# Fitting a nanobody to the strand edge of an ASCH domain

An exposed protein backbone offers hydrogen bonds, but water already satisfies them. A binder has to replace those bonds while fitting its side chains to the surrounding surface. On this ASCH domain-containing protein from Cytophagaceae, that meant engaging a strand, a nearby helix and adjoining loops, with a mixture of greasy and charged residues.

Target sequence: MTLGFRTKWGKPPRPTEFEEKILDGRKKHTLREDPKDRWKAGNSIQFVVGNRTKDRRQFATGECTATQSVYLYTEIDSGRIGIQVNGRTLNRQAIELFVLNDGFDSLVEFDNWFRPLIENAPGKLLIRKLIHWTNLRY

Starting nanobody: DVQLQASGGGSVQAGGSLRLSCVASQNISDFFLIGWYRQVPGSQRERVALIVNTIIAYAGSVEGRFTISRDNAKNSIYLQMNNLKPEDSAVYYCRAVNSNDYWGQGTQVTVSS

Co-folded model of the target and the binder:
């Protein structure tokens, strides 16, 4: 199964460095839509940049080691992004680690990426599959 | 502290094969990254092949010709090099990373046309 990674993001666009972070072990997972529940432990992964473009390039192969269910939302009291993994609410320290493990440099960058998606989601609750290729678990 | 001992280099004609080995002084099963890199004089060390957790990656110039593997029982990292070309001539270094970053001493590969 293919995982495509953006090479640039933001306003103005800056390099995501997701390829580098995957290949040096910093990026340990990704959040994807999976409404048909297709991702499972044991699935092969093709790691790609420029997916669905003329510049498509596979840079690695791997294996899905696990999946976890993730809810992303805004906290009622603080307005900050909250994360539940398999129904367990992450505290602020665990959120910071989650963000780094997902390949973002900071909570600010993660927020910029996901807040619009949360706000446009039904009920302001973004549902994602966390796809792992390491032994990390939440 | 971990020591990595690289071996298996040598001289070979173009189209030939070599198998590089890298033996660690202690258990490597907890290393999340193992790899082979190469360097020619006057150039930066470049990535050739990696295993990072479940991920395998090759430099484009060696894909389909080189195969990285590991044998945790022997504390060893391997690079099988087939269909060698003169541009593959370099010193090859093994690497292993856990909380620390370890490098082998290198082994010379020379491919003549």
């Amino acid at each position: 199964m293919t995982l495509g990674f953006r090479t640039k993001w933001g306003k103005p666009p800056r390099p995501t460095e997701f390829e580098e972070k995957i290949l040096d072990g910093r990026k340990k997972h990704t959040l994807r839509e999976d409404p048909k529940d297709r991702w499972k432990a044991g699935n092969s992964i093709q790691f790609v940049v420029g997916n669905r473009t003329k510049d498509r390039r596979q840079f690695a192969t791997g294996e899905c080691t696990a999946t976890q269910s993730v809810y992303l939302y805004t906290e009622i009291d603080s307005g900050r992004i909250g994360i539940q993994v398999n129904g367990r609410t992450l505290n602020r320290q665990a959120i910071e680690l989650f963000v780094l493990n997902d390949g973002f440099d900071s909570l600010v960058e993660f927020d910029n990426w996901f807040r619009p998606l949360i706000e446009n989601a039904p009920g302001k609750l973004l549902i994602r599959k966390l796809i792992h290729w390491t032994n990390l678990r939440y | 502290d971990v020591q990595l001992q690289a071996s298996g280099g040598g001289s070979v004609q173009a189209g030939g094969s070599l198998r590089l080995s890298c033996v660690a002084s202690q258990n490597i099963s907890d290393f999340f990254l193992i790899g082979w890199y190469r360097q020619v004089p006057g150039s930066q060390r470049e990535r050739v092949a990696l295993i990072v957790n479940t991920i395998i990656a090759y430099a484009g110039s060696v894909e389909g010709r080189f195969t990285i593997s590991r044998d945790n029982a022997k504390n060893s990292i391997y690079l099988q090099m087939n269909n060698l070309k003169p541009e593959d001539s370099a010193v090859y270094y093994c690497r292993a990373v856990n909380s620390n970053d370890y490098w082998g001493q290198g082994t010379q590969v020379t491919v003549s046309s």

Residues are numbered sequentially along each chain, without an antibody numbering scheme. All structures and outcomes here were computed by structure prediction, and none was measured.

The starting nanobody relied on its second binding loop, CDR2. Its Asn53 rested on target Thr134, Thr54 hydrogen-bonded to the backbone of target Glu63 and Trp133, and Ile55 lay against target Phe47 and Trp133. Binder Ile56 paired backbones with target Thr61, while binder Ala57 met target Ala60. Each mutation below was made in the nanobody.

## The middle of CDR2

The first variant changed asparagine 53 to tyrosine, and predicted binding was much stronger. Both side chains contacted target Thr134, so the gain came without a new partner. A broad aromatic ring may simply have covered that surface better than a small amide. This became the running best.

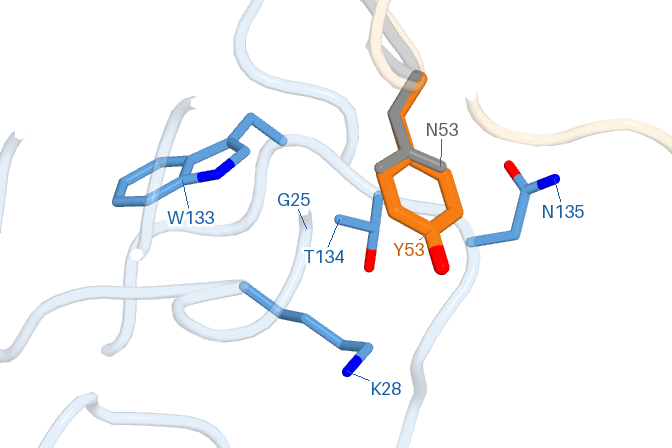
Asparagine 53 to tyrosine near target Gly25, Lys28 and Thr134, with the old side chain gray, the new one orange and target residues blue. In every panel, a dashed line is a polar contact in that particular model; the description keeps to bonds found in a majority of the models.

Next came leucine 50 to isoleucine with isoleucine 55 to valine, which scored above the running best. Position 50 stayed on target Leu23, while the shorter Val55 kept target Phe47 and Trp133 and added Ile22. Binder Val52 now reached Leu23, and binder Tyr53 reached Gly25 and Lys28, although binder Leu33 eased away from Asp24. The loop seemed to have settled closer to the helix. Both mutations were carried forward.

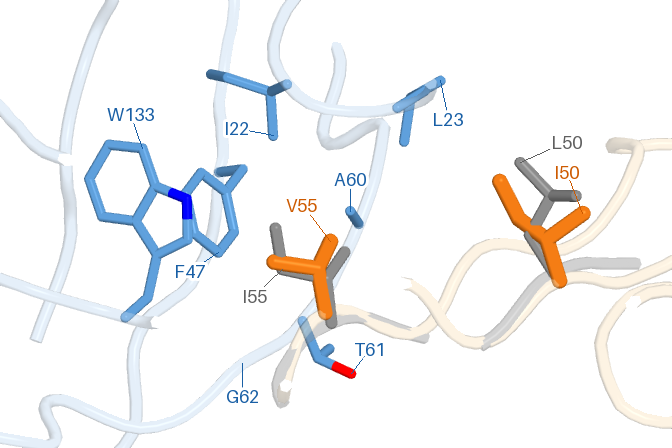
Isoleucine 55 to valine and leucine 50 to isoleucine, with target Ile22, Leu23, Phe47 and Trp133.

Combining leucine 33 to alanine, valine 52 to alanine and tyrosine 53 to arginine was predicted to impair binding severely. Ala52 only grazed the helix, and Arg53 kept target Thr134 but lost Gly25 and Lys28. New contacts, including Ala33 against target Asp24 and a salt bridge from binder Arg47 to target Glu20, did not compensate. Reduced nonpolar coverage was a plausible cause.

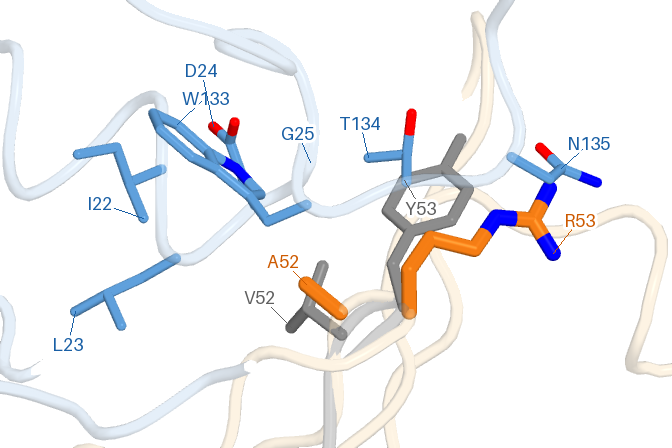
Tyrosine 53 to arginine and valine 52 to alanine, beside target Leu23, Gly25 and Thr134.

With tyrosine 53 to phenylalanine and valine 55 back to isoleucine, the modelled interaction got weaker. Phe53, lacking the hydroxyl, no longer touched target Lys28, and Ile55 gave up target Ile22. Either small change could have been responsible.

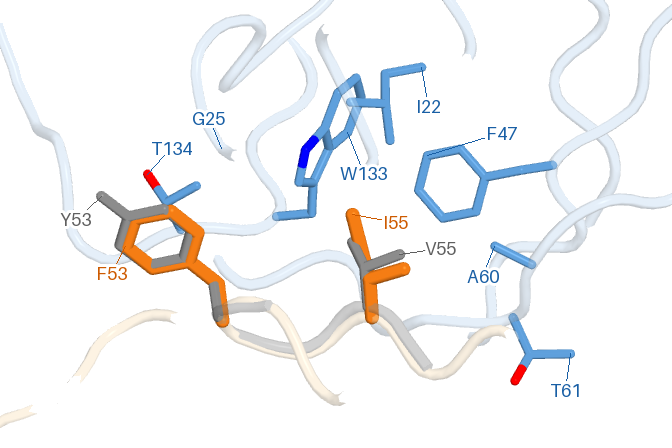
Valine 55 to isoleucine and tyrosine 53 to phenylalanine, among target Ile22, Gly25, Phe47 and Thr134.

## The helix and the neighbouring strand

Leucine 33 to tyrosine plus isoleucine 56 to leucine left predicted binding about the same. Position 33, in CDR1, still only brushed target Leu23 and Asp24, and binder Tyr53 slipped off Gly25. Leu56 preserved the bond to target Thr61, which used main-chain atoms that both residues share. Neither mutation was kept.

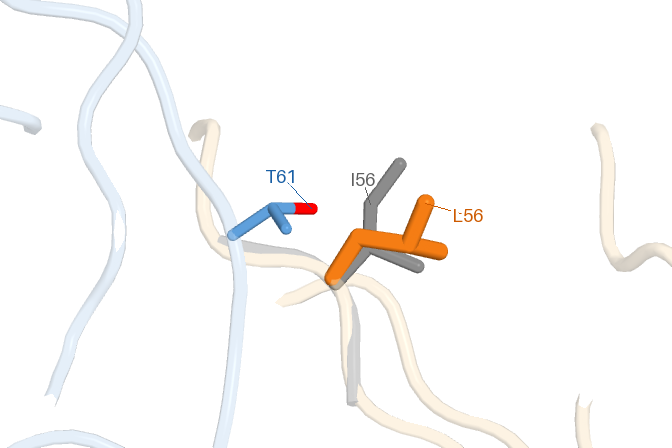
Isoleucine 56 to leucine opposite target Thr61.

A variant carrying phenylalanine 32 to glutamine, valine 52 to threonine and isoleucine 56 to glutamine scored below the running best. Gln32 remained peripheral, and Gln56 still paired with target Thr61. Thr52 stayed on target Leu23, added a hydrogen bond to its backbone and touched Asp24. That bond may not have repaid the cost of stripping water from a more polar surface.

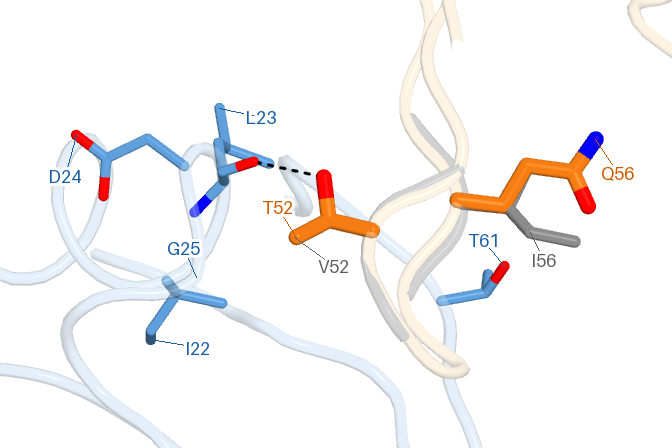
Valine 52 to threonine and isoleucine 56 to glutamine, with target Leu23, Asp24 and Thr61.

Valine 52 to isoleucine, threonine 54 to arginine and isoleucine 56 to valine together made predicted binding far weaker. Yet Ile52 spread from target Leu23 onto Asp24 and Gly25, and Val56 kept its backbone bond. Arg54 bonded through its main chain to target Glu63 and Trp133, touched Thr65 and formed a salt bridge with Glu63. These contacts did not explain the loss.

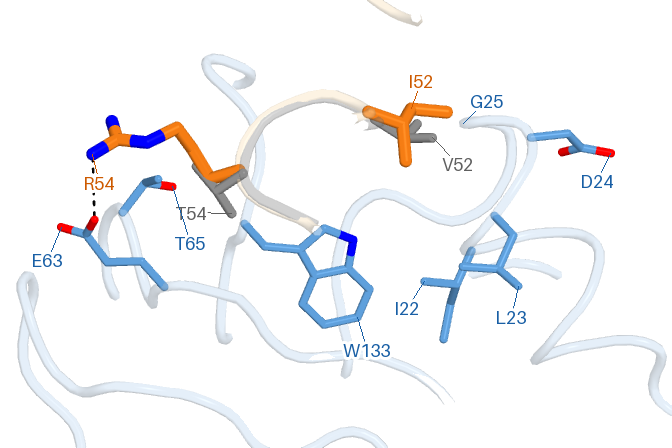
Threonine 54 to arginine and valine 52 to isoleucine, near target Leu23, Glu63, Thr65 and Trp133.

The pairing of valine 52 to arginine with valine 55 to leucine was predicted to bind much worse. Arg52 traded its nonpolar contact with target Leu23 for hydrogen bonds to the backbone of Leu23 and Asp24. Leu55 kept target Phe47 but exchanged Ile22 and Trp133 for Ala60. Binder Ile50 also left Leu23, and binder Tyr53 swung from Gly25 and Lys28 toward Asn135, suggesting that the bulkier pair had displaced the loop.

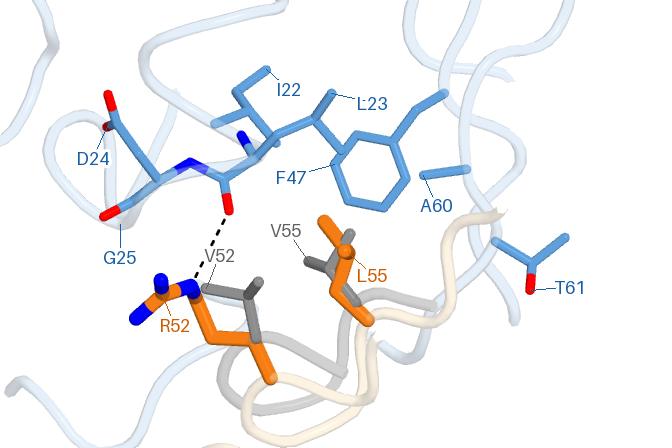
Valine 55 to leucine and valine 52 to arginine, with target Ile22, Leu23, Asp24, Phe47 and Ala60.

## Along the length of CDR2

After tyrosine 53 to glutamate and alanine 57 to proline, the modelled interaction got far weaker. Glu53 held target Thr134 and bonded to the Asn135 backbone, but lost Gly25 and Lys28. Pro57 moved from target Ala60 to Leu23, which binder Val52 released, while binder Tyr58 paired backbones with target Phe59. Losing the aromatic ring, stiffening the chain with proline, or both may have unsettled the fit.

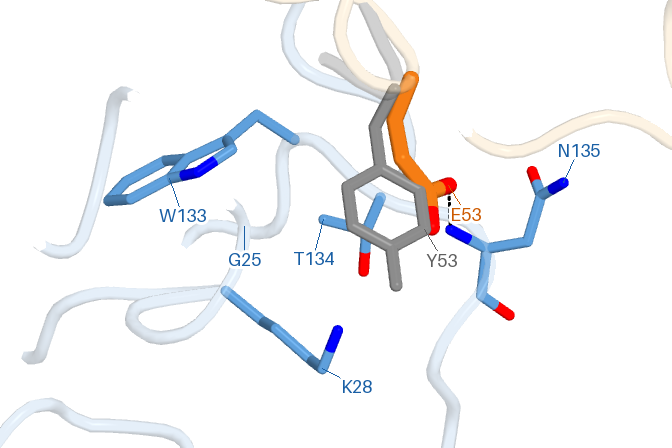
Tyrosine 53 to glutamate near target Lys28, Thr134 and Asn135.

Leucine 33 to methionine with threonine 54 to isoleucine scored far below the running best. Met33 stayed marginal. Ile54 touched target Glu63 and Thr65 but lost both of threonine's hydrogen bonds to the target backbone, while binder Val55 lost Ile22 and binder Tyr53 lost Gly25. Covering backbone groups without bonding to them probably carried a penalty.

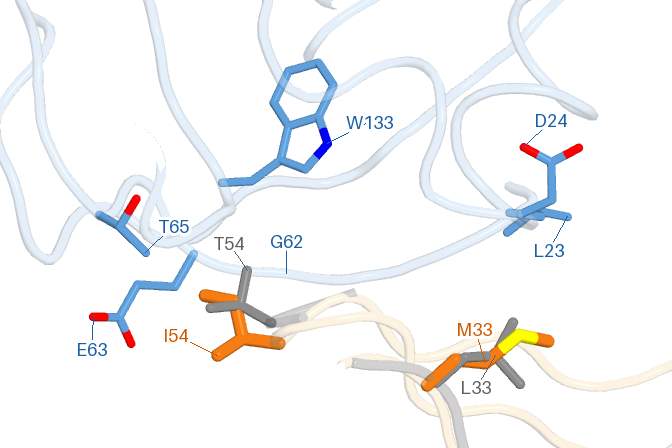
Threonine 54 to isoleucine and leucine 33 to methionine, with target Leu23, Glu63, Thr65 and Trp133.

Isoleucine 50 to proline, threonine 54 to valine and valine 55 to asparagine were jointly predicted to impair binding sharply. The model could not place this nanobody reliably, so no new contacts could be read. On chemical grounds, proline could have distorted the binder's strand, valine lacked threonine's hydroxyl, and asparagine put a polar group where valine had met hydrophobic residues.

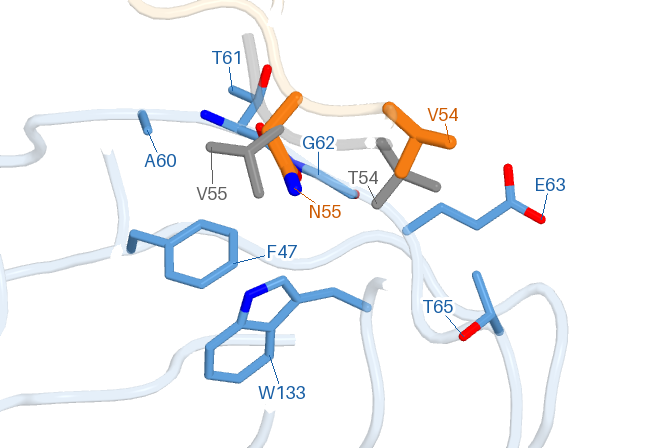
Valine 55 to asparagine and threonine 54 to valine, laid onto the earlier design's pose near target Phe47, Glu63 and Trp133.

## CDR1 and the strand edge

Phenylalanine 32 to tryptophan scored about level with the running best and was not retained. The larger ring still just skimmed target Asp24 and Gly25. Binder Arg47 gained contacts with target Glu20 and Leu23, while binder Val52 lost Leu23 and binder Tyr53 lost Gly25 and Lys28. Those lost contacts were apparently dispensable or replaceable.

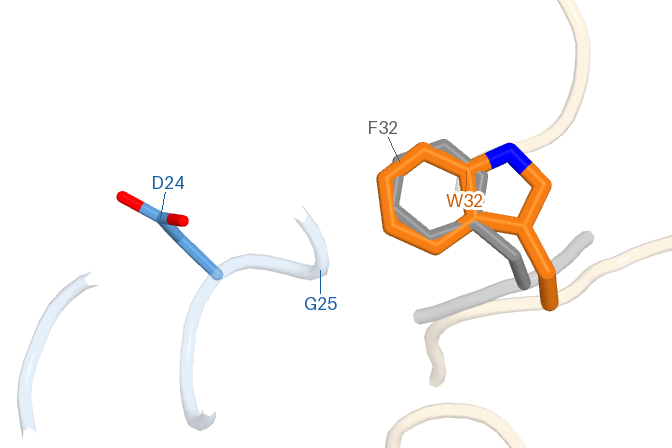
Phenylalanine 32 to tryptophan beside target Asp24 and Gly25.

On its own, isoleucine 56 to valine made no appreciable difference to predicted binding, and the running best stood. The backbone bond to target Thr61 persisted. This suggested that the earlier loss involving Val56 had come from its companions, Ile52 or Arg54.

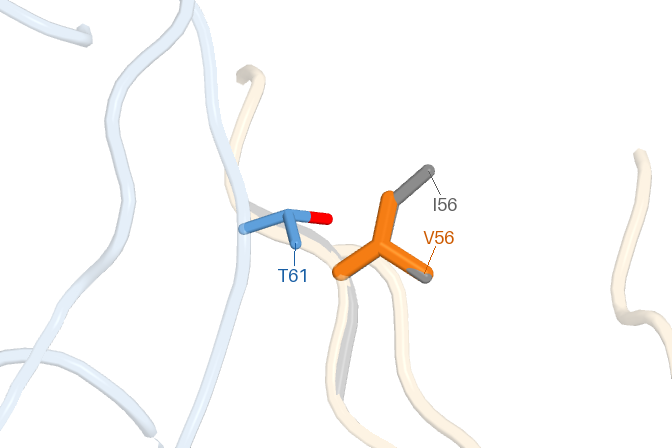
Isoleucine 56 to valine across from target Thr61.

A variant with phenylalanine 32 to tyrosine, leucine 33 to serine and threonine 54 to tyrosine was predicted to bind better. Tyr32 remained at the fringe, and Ser33 had no stable contact. Tyr54 made main-chain bonds with target Glu63 and Trp133, lay across Thr65, Trp133, Thr134 and Asn135, and hydrogen-bonded to Asn135. That wider coverage made it the likeliest contributor, though it was never tested alone. All three mutations entered the running best.

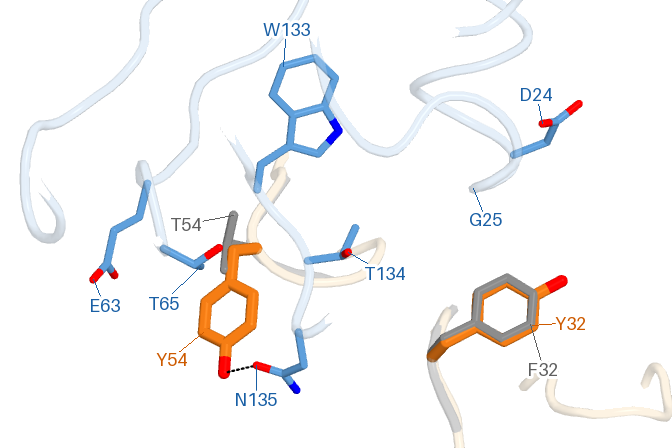
Threonine 54 to tyrosine and phenylalanine 32 to tyrosine, with target Asp24, Glu63, Thr65, Trp133 and Asn135.

Predicted binding became much weaker with tyrosine 32 to arginine, valine 52 to leucine and tyrosine 53 to glycine. Arg32 bonded to the backbone of target Asp24, and Leu52 touched both Leu23 and Asp24, but Gly53 lost all of the ring's contacts. Binder Tyr54 also lost its backbone bond to Trp133, and binder Val55 left Ile22. Flexible glycine may have loosened its neighbours.

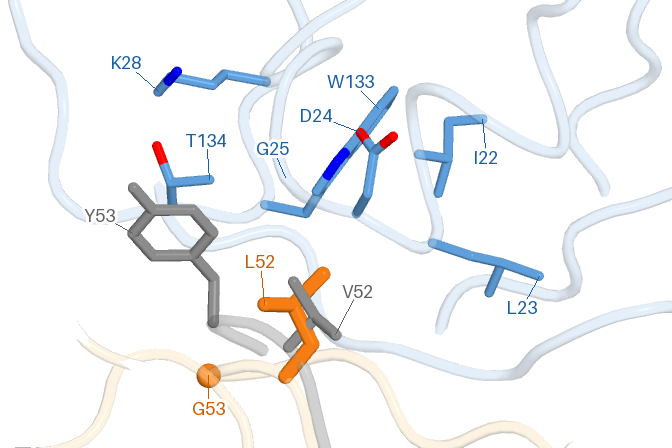
Valine 52 to leucine and tyrosine 53 to glycine, near target Leu23, Gly25, Lys28 and Thr134.

Tyrosine 32 to histidine, tyrosine 54 to histidine and isoleucine 56 to leucine scored below the running best. His32 drifted out of contact, and Leu56 kept its bond to target Thr61. His54 preserved the backbone pairing and still touched target Thr65 and Trp133, but missed Thr134 and Asn135. Its shorter reach plausibly accounted for the decline.

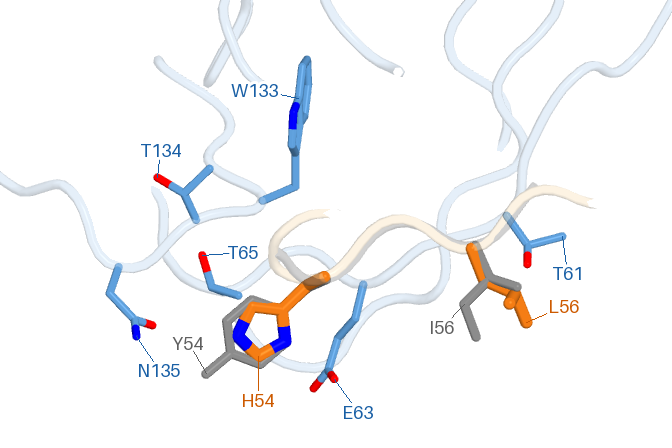
Tyrosine 54 to histidine and isoleucine 56 to leucine, with target Thr61, Thr65, Trp133 and Asn135.

## What this surface asks of a binder

The best design overall carried Tyr32, Ser33, Ile50, Tyr53, Tyr54 and Val55. It scored far above the starting nanobody, with a confidently predicted interface.

Final nanobody: DVQLQASGGGSVQAGGSLRLSCVASQNISDFYSIGWYRQVPGSQRERVAIIVYYVIAYAGSVEGRFTISRDNAKNSIYLQMNNLKPEDSAVYYCRAVNSNDYWGQGTQVTVSS

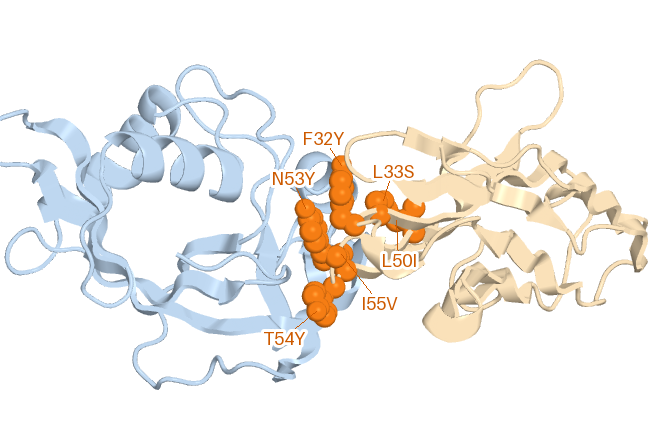
The whole final complex, with the target pale blue, the binder pale orange and side chains that differ from the start as orange spheres.

The predictions favor a CDR2 that pairs backbones with target Thr61, Glu63 and Trp133, then covers the adjacent surface with two tyrosines. Binder Tyr53, the only gain isolated by a single mutation, faced target Gly25, Lys28 and Thr134, while binder Tyr54 extended from Thr65 to Asn135.

Around them, the models favor compact nonpolar side chains: Ile50 and Val52 on target Leu23, Val55 against target Ile22, Phe47 and Trp133, and Ala57 on target Ala60. Binder position 56 tolerated isoleucine, leucine or valine, and positions 32 and 33 made little contact.

The predictions argue against charged residues at binder positions 52 to 54, losing tyrosine at 53, replacing valine at 52 or 55, and proline at 50 or 57, although these were tested only in combinations. Extra hydrogen bonds and salt bridges often appeared in variants with weaker predicted binding, so they were a poor guide unless the surrounding fit was also preserved.